Researcher: The target is a glutathione S-transferase N-terminal domain-containing protein from Pectobacterium odoriferum: MPKILGRTSSFNVQKVLWLCDELAIPFHREDWGEGYKSPQSPEFLALNPNAMIPVIQDEDFVMWESNAIIRYLTNAKDGA

The starting design is a nanobody, numbered sequentially along its chain: EVQLVESGGGLVQPGGSLRLSCTASGMLYRPIAMGWYRQAPGNQRELAATISSRGRTLYADSVKGRFTISRDKNTVYLQMNSLKPEDTAVYYCHLFQLDRYDRGEEYWGQGTQVTVSS

Predicted complex (target, then binder):
Amino acid sequence: MPKILGRTSSFNVQKVLWLCDELAIPFHREDWGEGYKSPQSPEFLALNPNAMIPVIQDEDFVMWESNAIIRYLTNAKDGA
Amino acid sequence: EVQLVESGGGLVQPGGSLRLSCTASGMLYRPIAMGWYRQAPGNQRELAATISSRGRTLYADSVKGRFTISRDKNTVYLQMNSLKPEDTAVYYCHLFQLDRYDRGEEYWGQGTQVTVSS
């Protein structure tokens, strides 16, 4: 089950959440960004050195940038 | 082409209510989400409320309990109750869909002014 790092008030995070809902992909989300845990922390930078949300973590796979994540999720659904 | 037609804005006193509506037409694909974003002078455009094709809603913390988003086919509504001066903004209808190549496409309405003032 993928983990999505990013606050729901972020437009780019919202796009990923909408897609997960559309494709019926269950997910776990953690609050990151302004008002929450900082993307500048060492923990987050180890996943995305650009300190930007959203980040998707799926087992050992890590990807960032909302448009790339959208493409990844749509291809994973088609490949299933 | 996708068109979003907004209505329902206006001037109201604090504590008043307004209902915004937005009708979408011209879509080649089913919209994944529709919603409302708002922009006050000098600020960035921010979330107010969205509703997904499956009915899942998302609200900004600042409007929870006061605003209700709903959808009837290709029309999305925003019921805004207990309005405050801080809600004064241009409210933009938004639509998100995927094209035939699974690329995200976003469409925006022209905006409707909501002014909350005594």
């Amino acid at each position: 089950m993928p983990k999505i790092l990013g606050r729901t008030s972020s437009f780019n995070v919202q796009k990923v959440l909408w897609l997960c809902d559309e494709l019926a992909i269950p997910f776990h989300r953690e609050d990151w960004g302004e008002g929450y845990k900082s993307p500048q922390s060492p923990e987050f930078l180890a996943l995305n050195p650009n300190a930007m949300i959203p980040v998707i973590q799926d087992e050992d796979f890590v990807m960032w940038e909302s448009n790339a994540i959208i493409r990844y999720l749509t291809n994973a659904k088609d490949g299933a | 082409e996708v068109q979003l037609v907004e209505s329902g804005g206006g001037l109201v006193q604090p504590g008043g209510s307004l209902r915004l509506s937005c009708t979408a037409s011209g879509m080649l694909y089913r919209p994944i989400a529709m919603g409302w974003y708002r922009q006050a002078p000098g600020n960035q455009r921010e979330l107010a409320a969205t509703i997904s094709s499956r009915g899942r809603t998302l609200y900004a913390d600042s409007v929870k309990g006061r605003f209700t988003i709903s959808r009837d086919k290709n029309t999305v509504y925003l019921q805004m109750n207990s309005l405050k001066p801080e809600d004064t903004a241009v409210y933009y209808c938004h639509l998100f869909q995927l094209d035939r190549y699974d690329r995200g496409e976003e469409y925006w309405g022209q905006g409707t002014q909501v002014t909350v003032s005594s």

How does it sit?

Modeller: Every structure and outcome here is computed, not measured. The binder lies mainly against a target helix bearing Phe11, Gln14, Lys15, Trp18, Asp21 and Glu22. Binder Ile32, Ala33, Thr50, His94 and Phe96 surround target Trp18, while CDR2 hydrogen-bonds to the acidic pair.

Researcher: One candidate combines p.Pro31Ile, p.Ala33Asn and p.Asp102Thr. Pro31 has no steady contact, Ala33 rests on target Trp18, and Asp102 meets target Thr74 near Asp78. Does this favour binding?

Modeller: It disfavours predicted binding. No reliable pose emerges, and the edits cannot be judged separately.

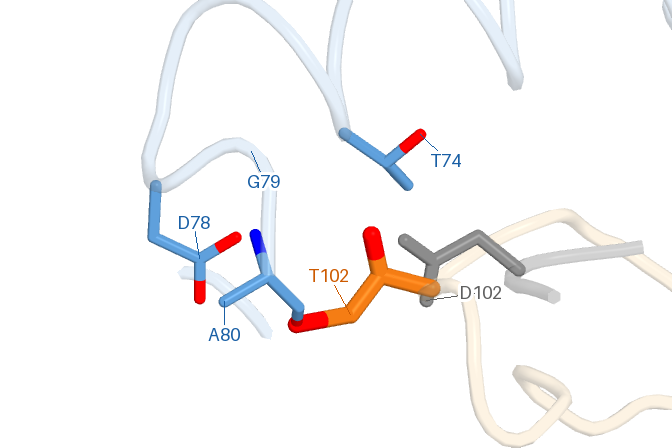
The p.Asp102Thr edit near target Thr74 and Asp78, with the old side chain gray, the new one orange and target residues blue. Throughout, dashed lines are the polar contacts of just the one model drawn; a bond that most other predictions lack is treated as absent in the text.

Researcher: Ser53 hydrogen-bonds to target Glu22, and Leu58 lies against target Thr8 and Gln14. Is p.Ser53Arg with p.Leu58Thr harmful or helpful?

Modeller: Harmful, the prediction suggests. Arginine might seem suited to a nearby glutamate, but the binder's placement becomes uncertain, and either edit could be responsible.

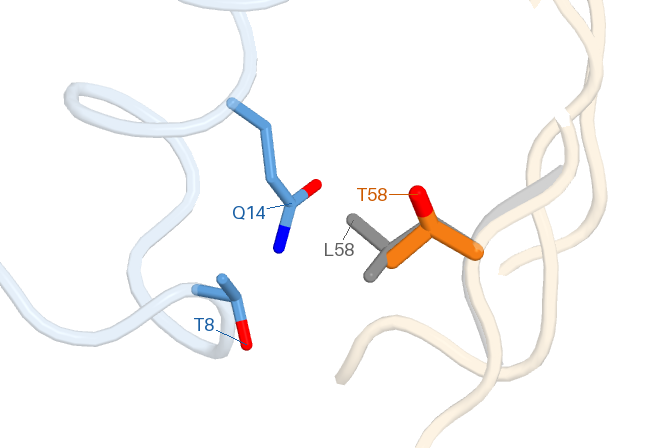
The p.Leu58Thr edit, laid onto the earlier pose, beside target Thr8 and Gln14.

Researcher: In CDR3, Glu106 touches target Phe11 and forms a salt bridge with target Lys15. Should p.Glu106Asp bind worse than the working design?

Modeller: No, it is predicted to bind better, and it becomes the working design. Asp106 keeps the same contacts, so they don't explain the gain. Perhaps the shorter acid holds the bridge with less flexibility to lose.

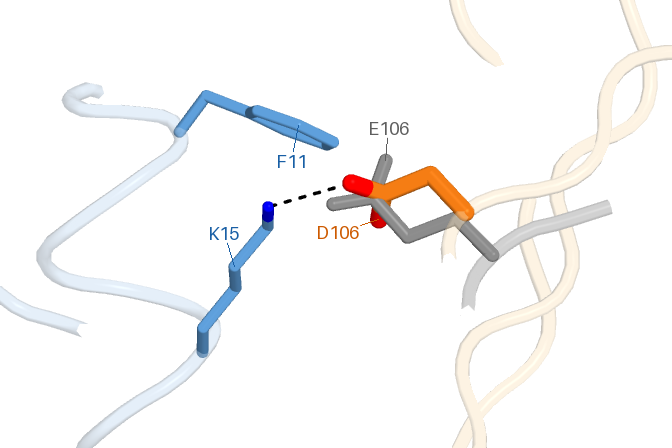
The p.Glu106Asp edit with target Phe11 and Lys15.

Researcher: Does p.Leu58Arg with p.Asp106Glu favour or disfavour binding? Leu58 covers target Thr8 and Gln14, and Asp106 pairs with target Lys15.

Modeller: It strongly disfavours predicted binding, leaving no trustworthy pose. The reversal at 106 gives up a gain, and a long, charged side chain at 58 may add to the cost.

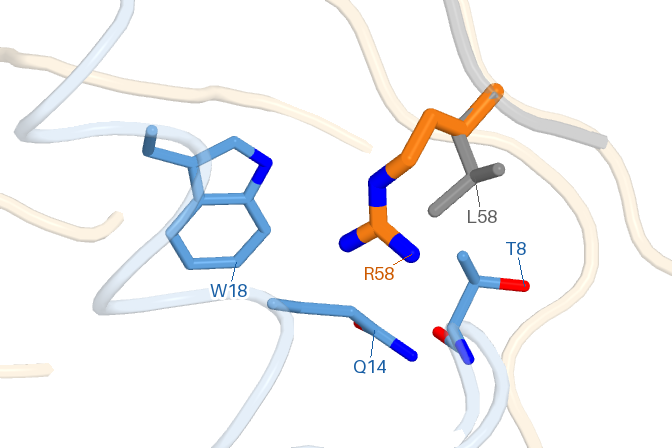
The p.Leu58Arg edit, laid onto the earlier pose, near target Thr8, Gln14 and Trp18.

Researcher: Ser52 hydrogen-bonds to target Asp21. Is p.Ser52Ala harmful or helpful?

Modeller: Neither, as modelled, so serine stays. Alanine still fits against target Asp21. The hydroxyl seems dispensable, perhaps because binder Arg54 and Arg56 also hold that residue.

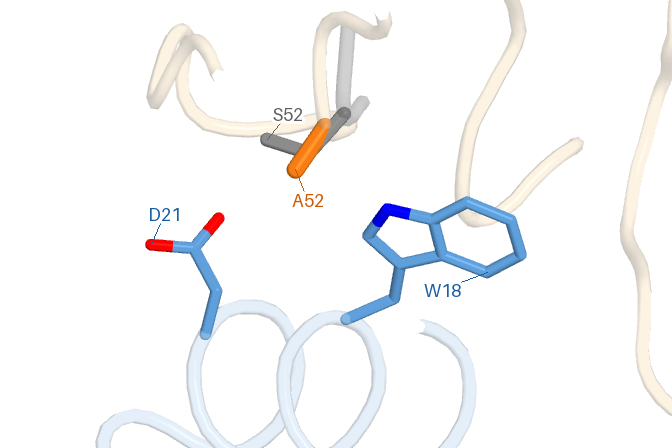
The p.Ser52Ala edit beside target Trp18 and Asp21.

Researcher: Arg54 hydrogen-bonds to the backbone of target Asp21 and leans on it and Glu22. Should p.Arg54Glu bind worse?

Modeller: Yes, predicted binding is weaker. Glutamate still touches target Asp21, but loses the hydrogen bond and brings negative charge close to target Glu22. Repulsion is a likely cause.

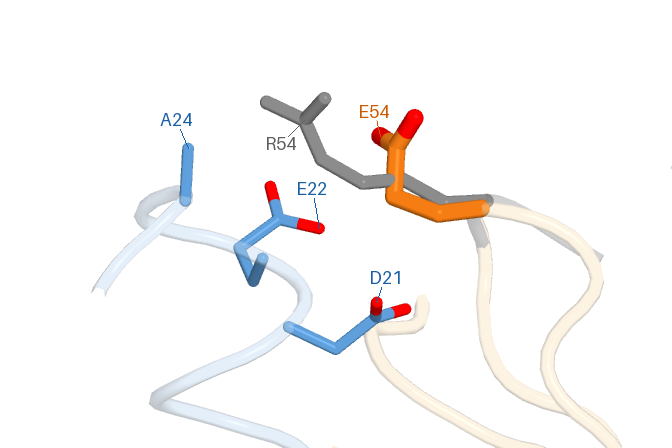
The p.Arg54Glu edit near target Asp21 and Glu22.

Researcher: Phe96 sits against target Lys15 and Trp18. Which way does p.Phe96Arg push binding?

Modeller: Sharply downward in the prediction, with no dependable pose. Trading an aromatic ring for a positive charge beside lysine probably spoils both packing and electrostatics.

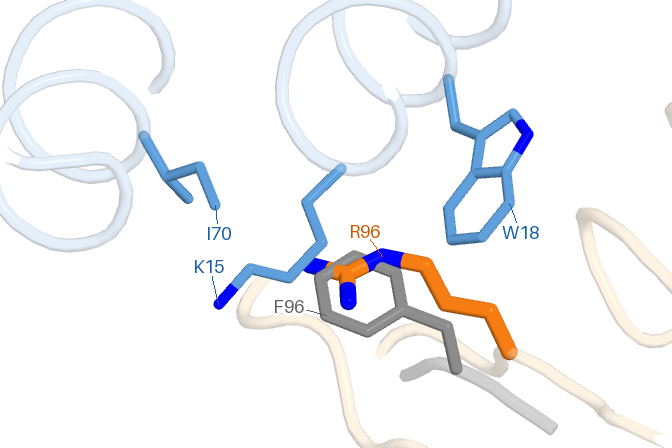
The p.Phe96Arg edit among target Lys15, Trp18 and Ile70.

Researcher: And p.Phe96Leu, replacing that same ring against target Lys15 and Trp18: harmful or helpful?

Modeller: Very harmful, by the computation, and again the pose is unresolved. Leucine is uncharged, so charge cannot explain both losses. The site seems to need phenylalanine's size or flat face.

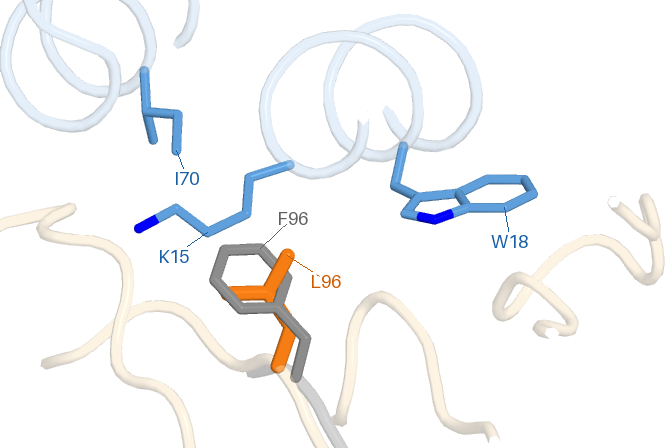
The p.Phe96Leu edit among target Lys15, Trp18 and Ile70.

Researcher: Ala33, in CDR1, touches target Trp18. Should p.Ala33Gln bind worse than the working design?

Modeller: Yes, far worse in the prediction. Glutamine still meets the tryptophan, but binder Leu58 loses contact with target Gln14. A polar amide may be poorly accommodated in this sheltered spot.

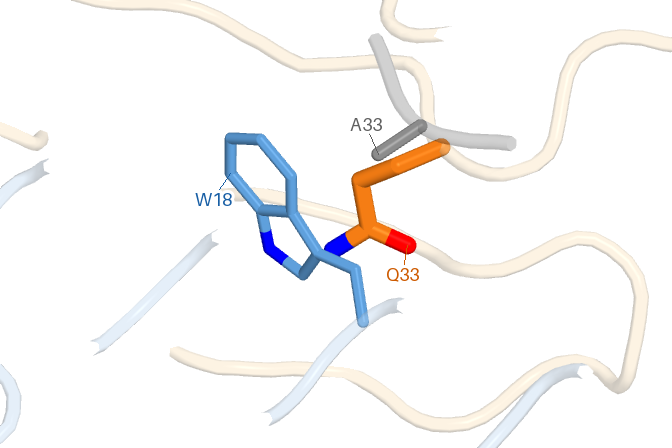
The p.Ala33Gln edit against target Trp18.

Researcher: Take p.Arg54Asp with p.Leu58Asn, where Arg54 meets target Asp21 and Glu22, and Leu58 meets target Thr8 and Gln14. Is binding favoured?

Modeller: It is predicted to be heavily disfavoured, with no settled pose. An acid at 54 plausibly repels the target again, though the pair cannot tell us what Asn58 does alone.

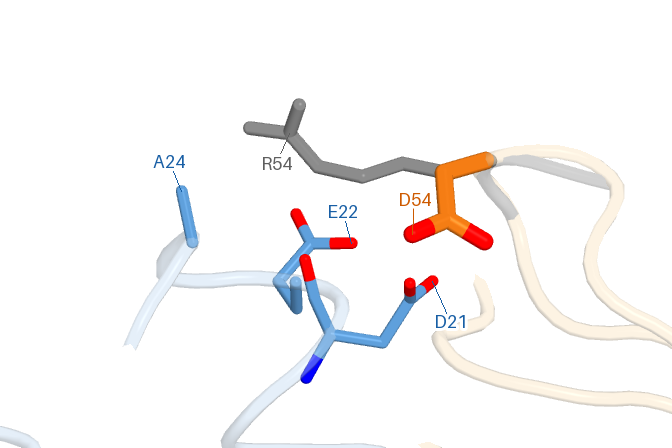
The p.Arg54Asp edit, laid onto the earlier pose, near target Asp21 and Glu22.

Researcher: Asp102 touches target Thr74, while Asp106 contacts target Phe11 and Lys15. Does p.Asp102Ser with p.Asp106Glu help or harm?

Modeller: It harms predicted binding. Ser102 adds a hydrogen bond to target Thr74, and Glu106 keeps the salt bridge. The return to glutamate could account for the decline, leaving serine's effect unclear.

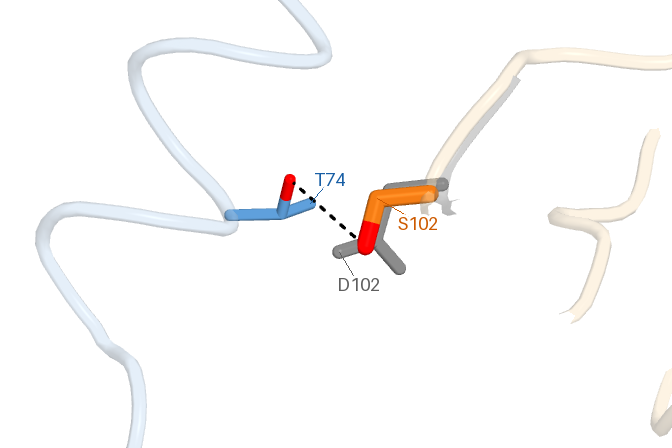
The p.Asp102Ser edit beside target Thr74.

Researcher: Ile32 nestles against target Trp18 and Glu22, Arg56 forms a salt bridge with target Asp21, and Tyr101 grazes target Arg71. Should p.Ile32Met, p.Arg56Lys and p.Tyr101Phe together bind worse?

Modeller: Yes, weaker binding is expected. Met32 meets target Leu19 and Glu22 but leaves Trp18, Lys56 only brushes target Asp21, and Phe101 remains peripheral. The lost tryptophan packing or the lost salt bridge could each matter.

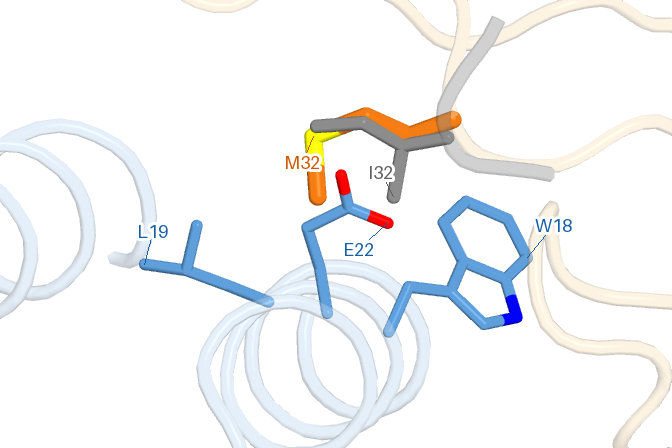
The p.Ile32Met edit near target Trp18, Leu19 and Glu22.

Researcher: What about p.Thr50Asp, p.Leu58Trp and p.Phe96Ser? Thr50 touches target Trp18, Leu58 target Thr8 and Gln14, and Phe96 target Lys15 and Trp18.

Modeller: They greatly disfavour computed binding, and no convincing pose remains. Given the other replacements at 96, losing that ring may be enough, but the edits aren't isolated.

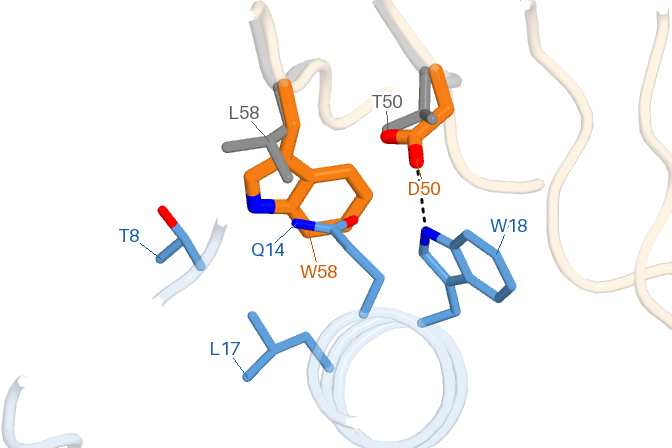
The p.Leu58Trp and p.Thr50Asp edits near target Thr8, Gln14 and Trp18.

Researcher: Ala33 contacts target Trp18, Arg56 pairs with target Asp21, and Asp106 with target Lys15. Is combining p.Ala33Val, p.Arg56His and p.Asp106Glu harmful or helpful?

Modeller: Severely harmful, as predicted, with the placement uncertain. Histidine is shorter than arginine and mostly neutral, so it may forfeit the bridge, though the other edits could contribute.

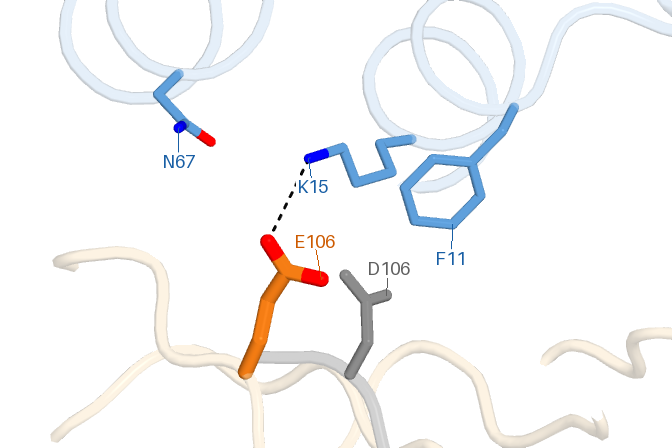
The p.Asp106Glu edit near target Phe11 and Lys15.

Researcher: With Ala33 on target Trp18 and Leu58 on target Thr8 and Gln14, should p.Ala33Met plus p.Leu58Asn bind worse?

Modeller: No, it is expected to bind better, and it becomes the working design. Met33 spans target Gln14, Lys15 and Trp18. Asn58 hydrogen-bonds to the backbone of target Thr8 and still touches Gln14.

The neighbours adjust too. Binder Thr50 replaces Tyr37 as the hydrogen-bond partner of target Gln14, binder Leu47 reaches target Ser9, and binder Thr50 and His94 stop packing against target Trp18. Flexible, nonpolar methionine may fill space that glutamine suits poorly, while asparagine anchors the edge, but the credit belongs to the pair.

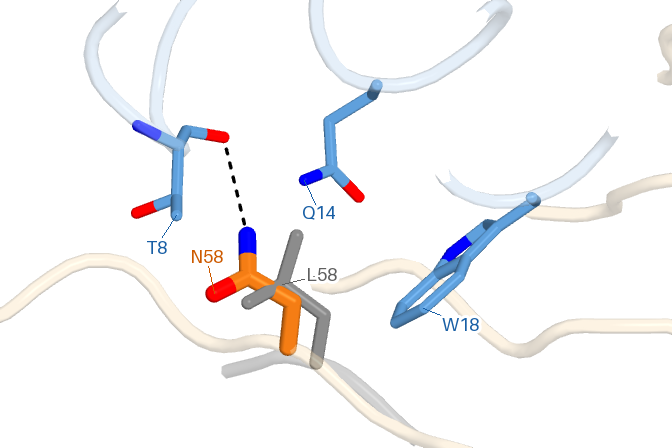
The p.Leu58Asn edit beside target Thr8, Gln14 and Trp18.

Researcher: Ser53 bonds to target Glu22, Asn58 to the backbone of target Thr8, and Asp106 to target Lys15. Do p.Ser53Gly, p.Asn58Leu and p.Asp106Glu favour binding?

Modeller: They disfavour it greatly in the prediction, and the pose is no longer credible. Removing hydrogen-bonding groups at 53 and 58 while lengthening the acid may be a cumulative loss.

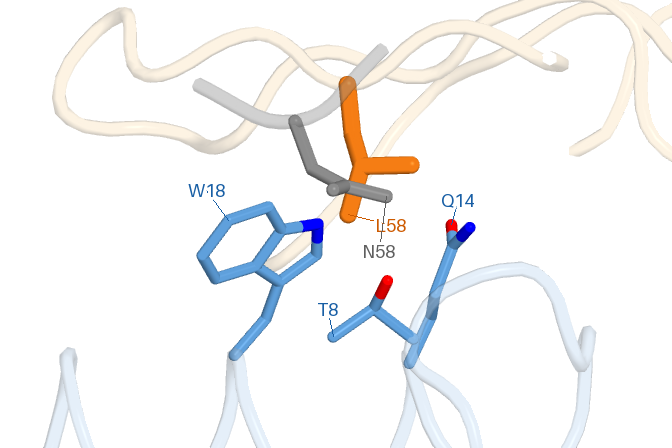
The p.Asn58Leu edit near target Thr8, Gln14 and Trp18.

Researcher: Is p.Ser53Ala alone harmful or helpful, given Ser53's hydrogen bond to target Glu22?

Modeller: Harmful, according to the prediction. Alanine scarcely reaches the glutamate. Binder Met33 and Thr50 also stop packing on target Gln14, as does binder Arg54 on target Asp21, so the hydroxyl may help seat the binder here.

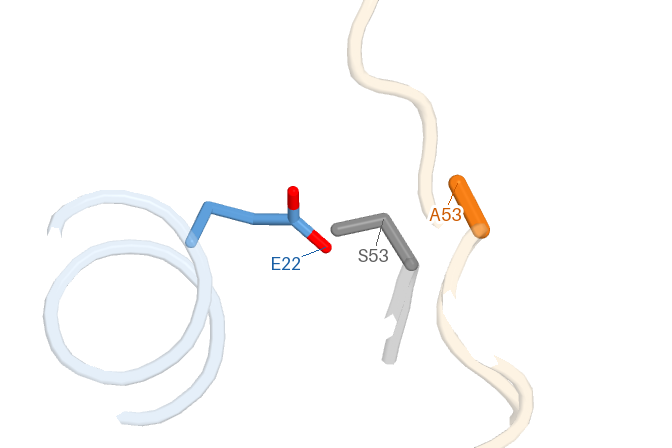
The p.Ser53Ala edit beside target Glu22.

Researcher: Pro31 skims target Glu22, Ser53 bonds to it, and Arg103 lies near target Arg71. Should p.Pro31Ile, p.Ser53Ala and p.Arg103Glu together bind worse?

Modeller: No, predicted binding improves, and this becomes the working design. Glu103 forms a salt bridge with target Arg71. Ile31 has no steady contact, Ala53 hardly touches target Glu22, and packing lapses between binder Thr50 and target Gln14, and binder Asp102 and target Thr74.

Since Ala53 alone is unfavourable, turning repulsion into attraction at 103 is the likeliest explanation, although Ile31 could influence its loop.

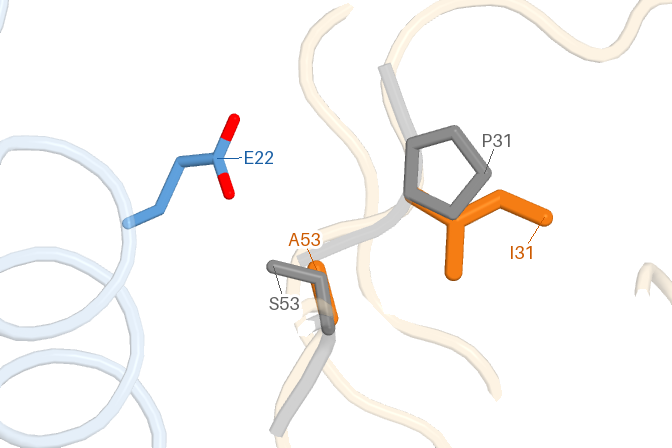
The p.Ser53Ala and p.Pro31Ile edits near target Glu22.

Researcher: Met33 spans target Gln14, Lys15 and Trp18, and Asn58 meets target Thr8 and Gln14. Does p.Met33Ile with p.Asn58Trp favour or disfavour binding?

Modeller: It strongly disfavours predicted binding. Ile33 additionally reaches target Phe11, Trp58 reaches target Ser9, and binder Arg54 gains a salt bridge to target Asp21. However, hydrogen bonds vanish from position 58 to target Thr8 and from binder Thr50 to target Trp18, and binder Leu47 shifts from target Ser9 and Gln14 to Phe11. Branching or bulk may distort the fit despite the added contacts.

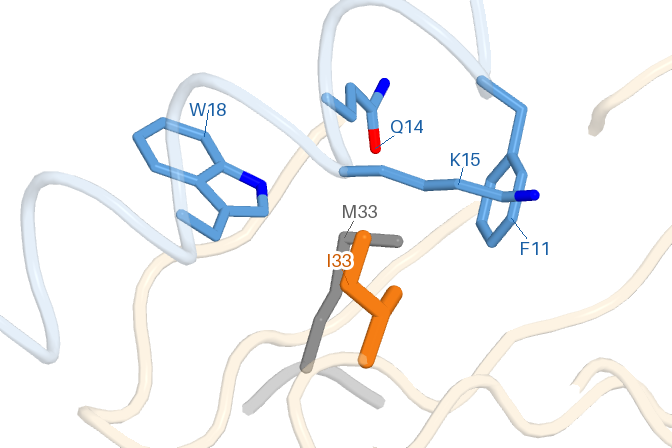
The p.Met33Ile edit among target Phe11, Gln14, Lys15 and Trp18.

Researcher: Which design comes out best?

Modeller: The one carrying p.Pro31Ile, p.Ala33Met, p.Ser53Ala, p.Leu58Asn, p.Arg103Glu and p.Glu106Asp: EVQLVESGGGLVQPGGSLRLSCTASGMLYRIIMMGWYRQAPGNQRELAATISARGRTNYADSVKGRFTISRDKNTVYLQMNSLKPEDTAVYYCHLFQLDRYDEGEDYWGQGTQVTVSS

It is predicted to bind far better than the start, with moderate confidence in its interface.

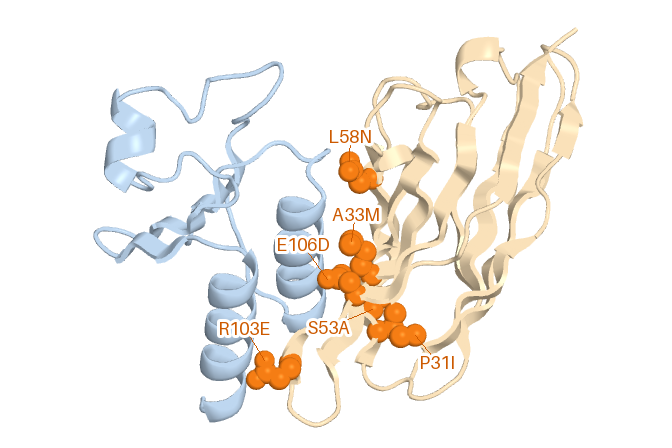
The final complex, with the target pale blue, the binder pale orange and side chains that differ from the start as orange spheres.

Researcher: What does this target want from a binder?

Modeller: The predictions favour nonpolar packing along its helix: binder Ile32 against target Trp18, flexible Met33 across target Gln14, Lys15 and Trp18, and aromatic Phe96, which ends up against target Lys15 and Ile70. Alongside Met33, they favour Asn58 bonding to the target's Thr8 backbone, with binder Thr50 bonding to target Gln14 and Trp18.

Around that core, they favour complementary charges: binder Arg30, Arg54 and Arg56 facing target Asp21 and Glu22, a short acid at 106 for target Lys15, and probably an acid at 103 for target Arg71. They argue against acids at 54, glutamine at 33, replacing Phe96, and pairing Ile33 with Trp58.